Scientist: A tyrosine, with a ring to pack against and a hydroxyl for hydrogen bonding, sits on a helix of our target, a bacterial DUF523 domain-containing protein.

The target is: MEKILISACLVGDKVRYDGRSNYTPLIKQLMEKYELIPFCPEVEGGLLVPRNPSEQKNHKVFDNKGKEVTAYFEKGAELAYNICLYLNIRIAILKERSPSCGVHQVYDGSFSGKLVNGMGVTAKYLKQKGVAVFNEEEILSLLNQ

The starting binder, a 76-residue minibinder, is: RKKTVRELEADLRRLERRARRRLNREDREDFERNLDVANTLIRTYKRRGPLTAAEMRLLRSINRELIRQYRELVAR

Backbone model:
């Protein structure tokens, strides 16, 4: 069965900055076709749960207290790719709007709820390395292939 | 009998301590990459509980590779 990387919060892991998850109801259908490998780039890159929320700005990542946390995000992206490489994972399903995992949109760095077109640090890195990246809104399209 | 994740973790910590005294910069990158992946799987186990079969196979495979890498360092 083909393996896919999936943002850990989408399978119910409580790894959000606030300690919650982002469970998606399509997980059971995905598991009928794929072996899911959950991963949270922020936690694996060294950030705690709970933690201050973060947003991207000017190719860096800052938390809402002004602390730069870019290196944690970059470490998480590298680890995500290493997992993909070692497990021969070619597809990742990533949480939209996340500063790590956003596929089409991220917050703009103002902590005001404003979205811009852009990619999370992990999503961008995986795409650059040849991994096909999708957000949770695109799962139905993936299932119909 | 196959080792548990915690037994593999203990083995990994012993190996890591021994290897740090011997790694040059080139050997260090590959060893540390493998170590980072193993540590990620161990943290996943501690957070989520049992690893998937694929994750468990990877953890065992990486543990064997780290041992092989260390033996190559010692043999130089």
């Amino acid at each position: 069965m083909e393996k896919i990387l999936i943002s850990a919060c989408l399978v119910g892991d409580k790894v959000r900055y606030d300690g919650r998850s982002n469970y998606t109801p399509l997980i059971k259908q995905l598991m009928e076709k794929y072996e899911l490998i959950p991963f949270c780039p922020e936690v694996e890159g060294g950030l705690l749960v709970p933690r201050n929320p973060s947003e991207q700005k000017n190719h860096k990542v800052f938390d809402n207290k002004g602390k730069e946390v870019t290196a944690y995000f970059e470490k998480g992206a590298e680890l995500a790719y290493n997992i993909c490489l070692y497990l021969n994972i070619r597809i990742a399903i990533l949480k939209e709007r996340s500063p790590s995992c956003g596929v089409h949109q991220v917050y703009d760095g103002s902590f005001s709820g404003k979205l811009v077109n852009g990619m999370g640090v992990t999503a961008k890195y995986l795409k650059q390395k040849g991994v096909a990246v999708f957000n949770e809104e695109e799962i139905l399209s993936l299932l119909n292939q | 009998r196959k080792k548990t994740v915690r037994e593999l973790e203990a083995d990994l910590r012993r190996l890591e301590r021994r290897a740090r005294r011997r790694l040059n910069r080139e050997d260090r990158e590959d060893f540390e990459r493998n170590l980072d992946v193993a540590n990620t799987l161990i943290r996943t186990y501690k957070r989520r509980g049992p690893l998937t079969a694929a994750e468990m196979r990877l953890l065992r495979s990486i543990n064997r590779e780290l041992i092989r890498q260390y033996r190559e360092l010692v043999a130089r």

Colleague: That tyrosine is target Y86. Every structure here is computed, and every verdict on binding rests on a predicted assessment of the interface, with nothing measured.

Scientist: The start has no reliable docking position, so no contacts to assign. What do the binder changes T44I, in helix 2, and Q69E, in helix 3, do?

Colleague: They bring a large predicted gain, and this mutant becomes the incumbent, our best so far. I44 packs against target E44, while E69 finds no lasting partner. Added nonpolar surface may help, but the changes share the credit.

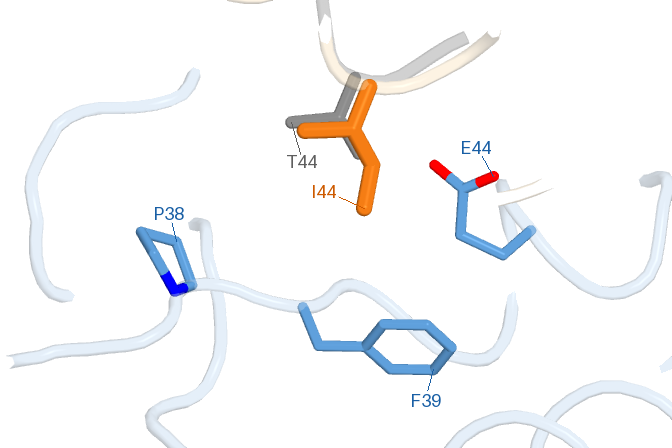
T44I near target P38, F39 and E44, with the old side chain gray, the new one orange and target residues blue. Each close-up shows one of several predicted models, with close polar atoms joined by dashes; the text counts only contacts that most of the models share.

Scientist: Binder R48, in helix 2, rests on target P38. What about R48W?

Colleague: It ranks far higher and takes over. The tryptophan only grazes target R16, but the binder repositions: V37 meets target N82 and I83, and I44 reaches target F39, while a hydrogen bond to target Y86 and a salt bridge to target K75 disappear. The benefit probably comes from the new seating.

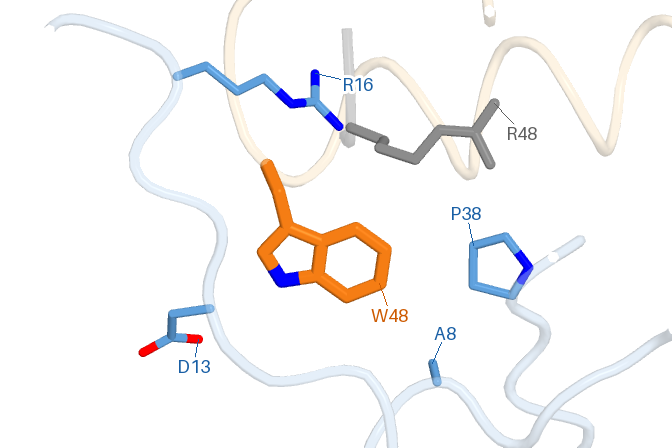
R48W with target A8, D13, R16 and P38.

Scientist: Next come R43L, P50N and L66Y. R43 forms a salt bridge with target E44, the loop residue P50 lies against target Y17, and L66 brushes target Y86.

Colleague: Predicted affinity is much lower, and no dependable placement remains. Leucine cannot pair with a glutamate's charge, a plausible cause, though either other change could contribute.

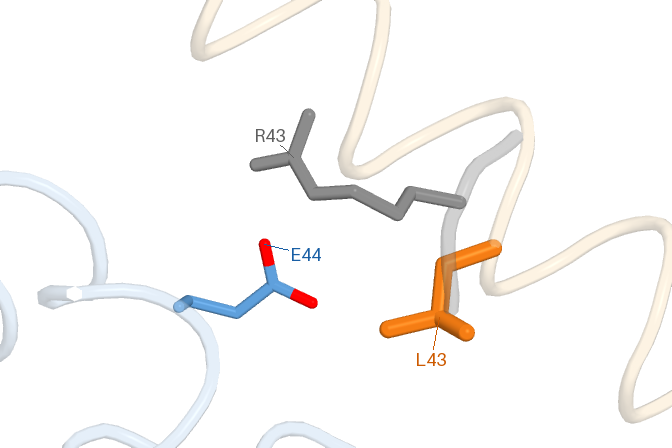
R43L beside target E44.

Scientist: And I44D with E69R? I44 now packs against target P38, F39 and E44, and E69 leans on target Y86 and hydrogen-bonds to it.

Colleague: That is a large predicted loss, with the docking unresolved. Aspartate would put a negative charge against nonpolar rings and another acid, while arginine reverses the charge beside the tyrosine. Either could be responsible.

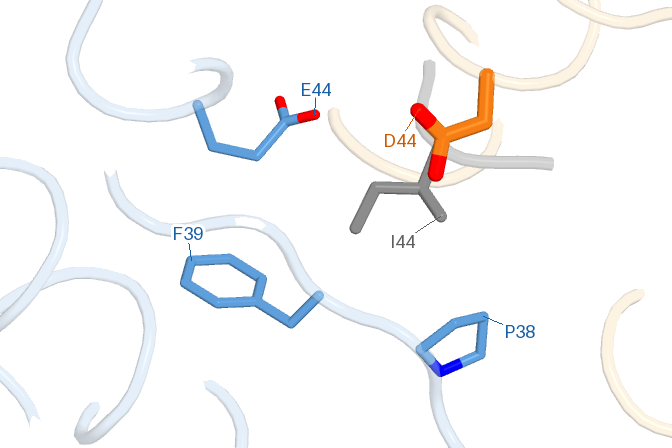
I44D laid onto the incumbent's pose, with target P38, F39 and E44.

Scientist: What of D36S, W48R and Y70F? D36 just reaches target L79, W48 grazes target R16, and Y70 has no consistent contact.

Colleague: This mutant is predicted to bind better and is the new incumbent. R48 returns to target P38, S36 skims target L79 and N82, T40 gains packing on target F39, and F70 stays uninvolved. Tryptophan evidently isn't required in this background, though no single change can be credited.

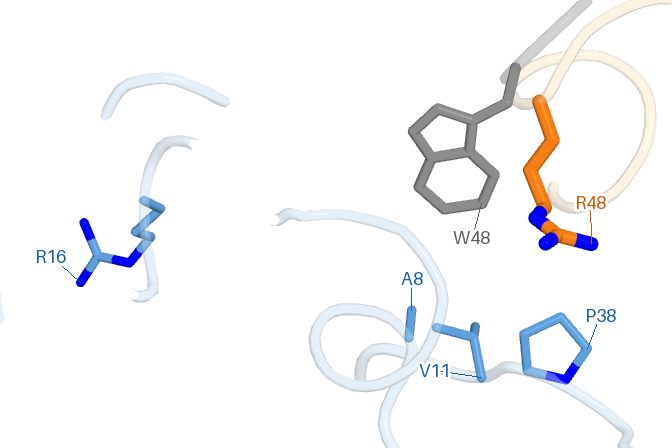
W48R with target A8, V11, R16 and P38.

Scientist: L58, in helix 3, lightly touches target K3, E35, I37 and L87. How does L58V fare?

Colleague: It ranks lower. Valine still brushes target K3 and E35 but no longer the nonpolar I37 and L87, so leucine's extra reach seems useful.

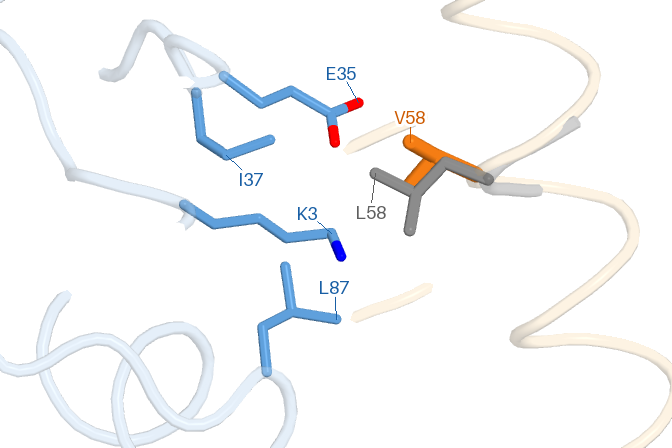
L58V with target K3, E35, I37 and L87.

Scientist: Take R33I, R47T and L66H. R33 lies against target N82, R47 pairs with target E44, and L66 skims target Y86.

Colleague: The mutant is predicted to bind far worse and has no credible pose. Threonine cannot replace R47's salt bridge, which may matter, but the effects are entangled.

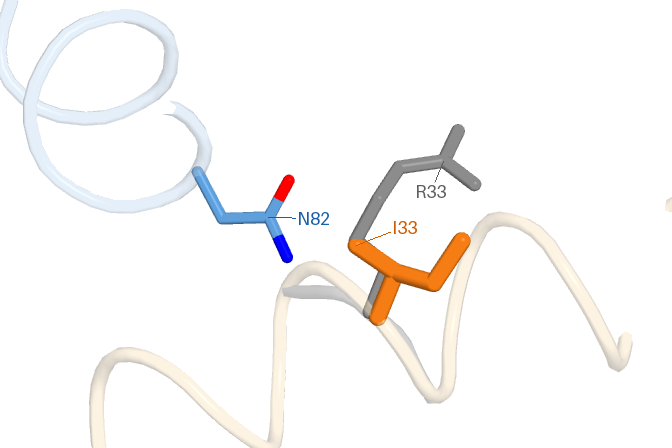
R33I laid onto the incumbent's pose, beside target N82.

Scientist: E65, in helix 3, makes only glancing contact with target Y86. What happens with E65D?

Colleague: Predicted affinity is about the same, so the incumbent stays. Aspartate keeps the charge and the glancing contact. Binder E69 loses its hydrogen bond and packing with the tyrosine, which suggests those are dispensable here.

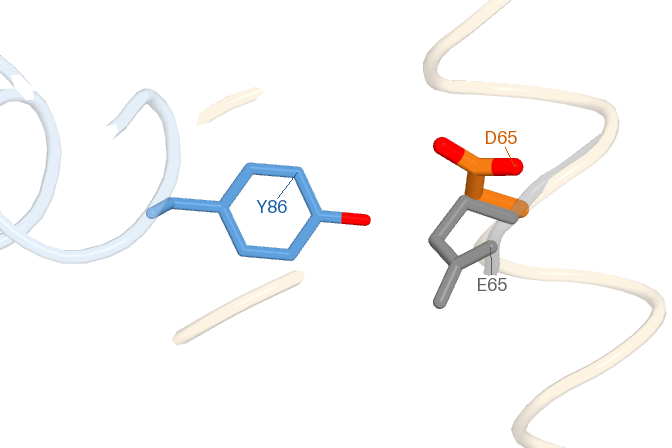
E65D beside target Y86.

Scientist: Then what about E69L, given that E69 packs on target Y86 and hydrogen-bonds to it?

Colleague: It ranks far lower. Leucine finds no stable contact and the binder shifts. L58 reaches target Y86, but V37 leaves target I83, and I44 and Y45 leave target P38. Since E65D loses the hydrogen bond without penalty, I suspect the acidic or polar character matters more than that bond.

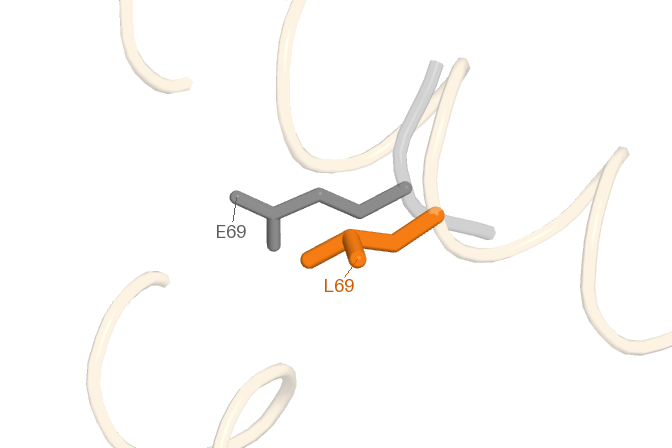
E69L, with the old binder laid onto the new pose and no target residue close enough to draw.

Scientist: How about L41V with L58R? L41, in helix 2, lightly touches target I37, I83 and L87, and L58 skims target K3, E35, I37 and L87.

Colleague: Together they give a predicted loss. V41 falls out of contact. R58 forms a salt bridge with target E35 but presses against the like-charged target K3. Binder L66 gains packing on target Y86 as I62 loses it. Repulsion or lost nonpolar contact could outweigh the new bridge.

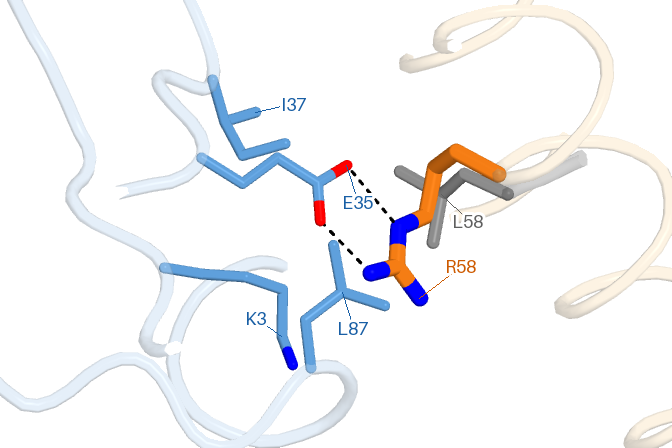
L58R with target K3, E35, I37 and L87.

Scientist: Consider R33K, Y45H and L58V. R33 rests on target N82, Y45 in helix 2 rests on target P38, and L58 has those same light contacts.

Colleague: Predicted affinity is far lower. In a shifted pose, K33 packs on target L79 and makes a backbone hydrogen bond with target N82. H45 and V58 hold no contacts, and I44 slips off target P38. L58V alone costs less, so the other changes probably add to the damage.

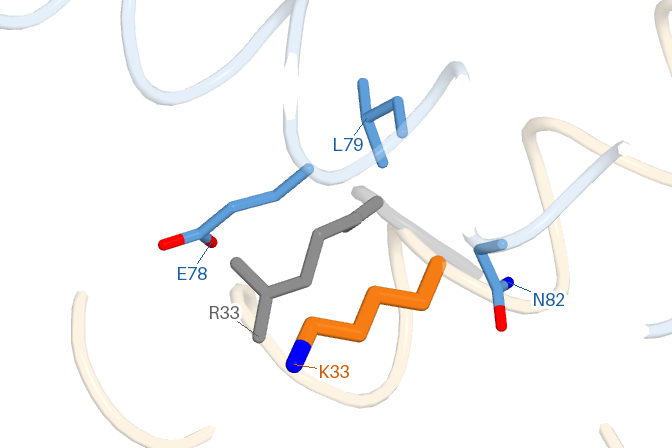
R33K, with the old binder laid onto the new pose, near target E78, L79 and N82.

Scientist: And R33K with Y45V, again replacing the residues on target N82 and P38?

Colleague: Another large predicted loss. K33 only brushes the asparagine, and V45 makes no lasting contact. Aromatic rings stack well on proline, and valine may be too short to substitute, though R33K could share the blame.

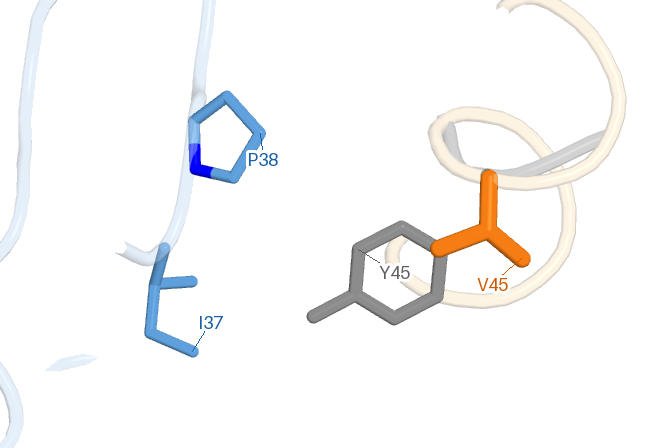
Y45V with target I37 and P38.

Scientist: Back to E65, at the fringe of target Y86. What does E65K do?

Colleague: It is predicted to bind much worse. Lysine does pack on the tyrosine, but I44 loses target P38 and F39, and Y45 loses P38 too. Aspartate's neutral result suggests a preference for negative charge, although the contacts don't explain the distant losses.

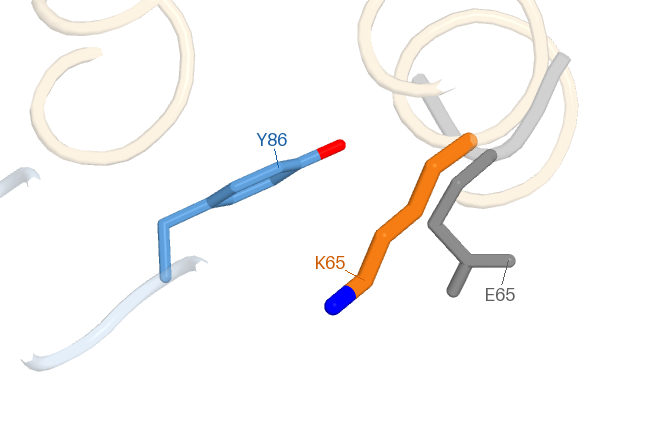
E65K beside target Y86.

Scientist: Now R47K, L58T and L66Q. R47 bridges to target E44, L58 skims the patch around target I37, and L66 grazes target Y86.

Colleague: This mutant ranks much lower. K47 loses the salt bridge and merely brushes target V15 and V43. T58 hydrogen-bonds to target E35 and Q66 packs on target Y86, but Y45 leaves target P38. The new contacts apparently cannot make up for the lost ones.

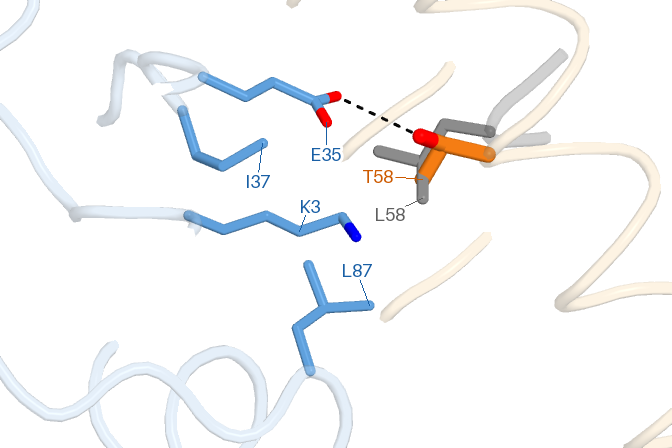
L58T with target K3, E35, I37 and L87.

Scientist: What does Y45E do on its own, replacing the ring that lies on target P38?

Colleague: It causes a large predicted loss. Glutamate holds no contact and the binder moves, taking I44 off target P38, V37 off target N82 and I62 off target L87. With histidine and valine also failing to keep contact, the large ring looks important for seating the binder.

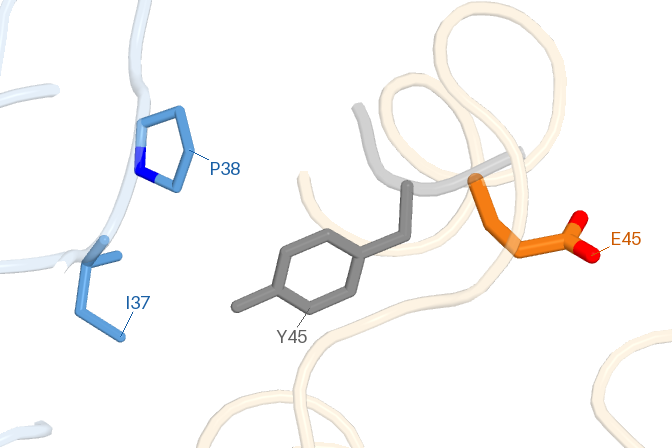
Y45E with target I37 and P38.

Scientist: And L41P with R48L? L41 skims target I37, I83 and L87, while R48 packs against target P38.

Colleague: Predicted affinity is much lower, with no trustworthy pose. Proline removes a backbone hydrogen bond and may kink helix 2. Position 48 accepts tryptophan as well as arginine, so proline is my main suspect, though it isn't isolated.

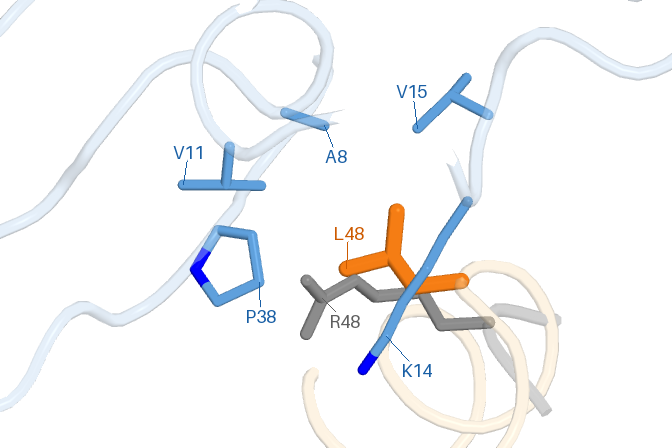
R48L with target A8, V11, K14, V15 and P38.

Scientist: What about N34Y, I44N and E65V? N34 packs on target Y86, E65 brushes it, and I44 covers target P38, F39 and E44.

Colleague: The mutant ranks far lower, and its placement is uncertain. Asparagine, like aspartate, is polar and probably suits the proline and phenylalanine poorly. Added bulk at 34 or lost charge at 65 could also hurt.

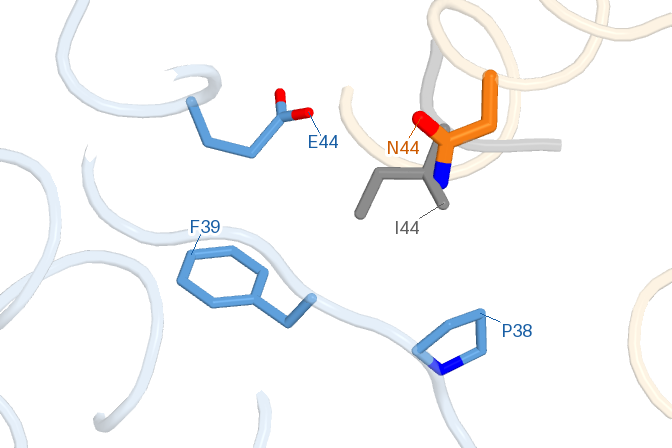
I44N laid onto the incumbent's pose, with target P38, F39 and E44.

Scientist: Which design comes out best overall?

Colleague: The incumbent carrying D36S, T44I, Q69E and Y70F, with arginine restored at 48. It is predicted to bind far better than the start, with a confidently modelled interface.

Its sequence is: RKKTVRELEADLRRLERRARRRLNREDREDFERNLSVANTLIRIYKRRGPLTAAEMRLLRSINRELIREFRELVAR

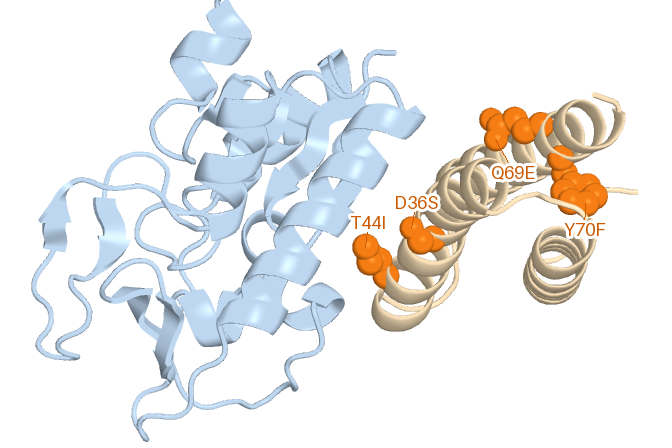
The final complex, with the target pale blue, the binder pale orange and side chains that differ from the start as orange spheres.

Scientist: So what does this target want from a binder?

Colleague: The predictions favor nonpolar cover over target P38 and F39: isoleucine at binder 44 and a large aromatic at 45, flanked by T40 and R48. They favor arginines at 43 and 47 for target E44, though those are only changed in combinations.

Along the target helix bearing N82, I83, Y86 and L87, binder R33, N34, V37 and I62 supply the packing, with leucines preferred at 58 and, less certainly, 41. Beside target Y86, the predictions favor glutamate at 69 and either acid at 65.

They disfavor polar residues at 44, smaller or charged ones at 45, lysine at 65, leucine at 69 and probably proline within helix 2. A new local contact tends to accompany a predicted loss whenever the binder also loosens its hold on target P38.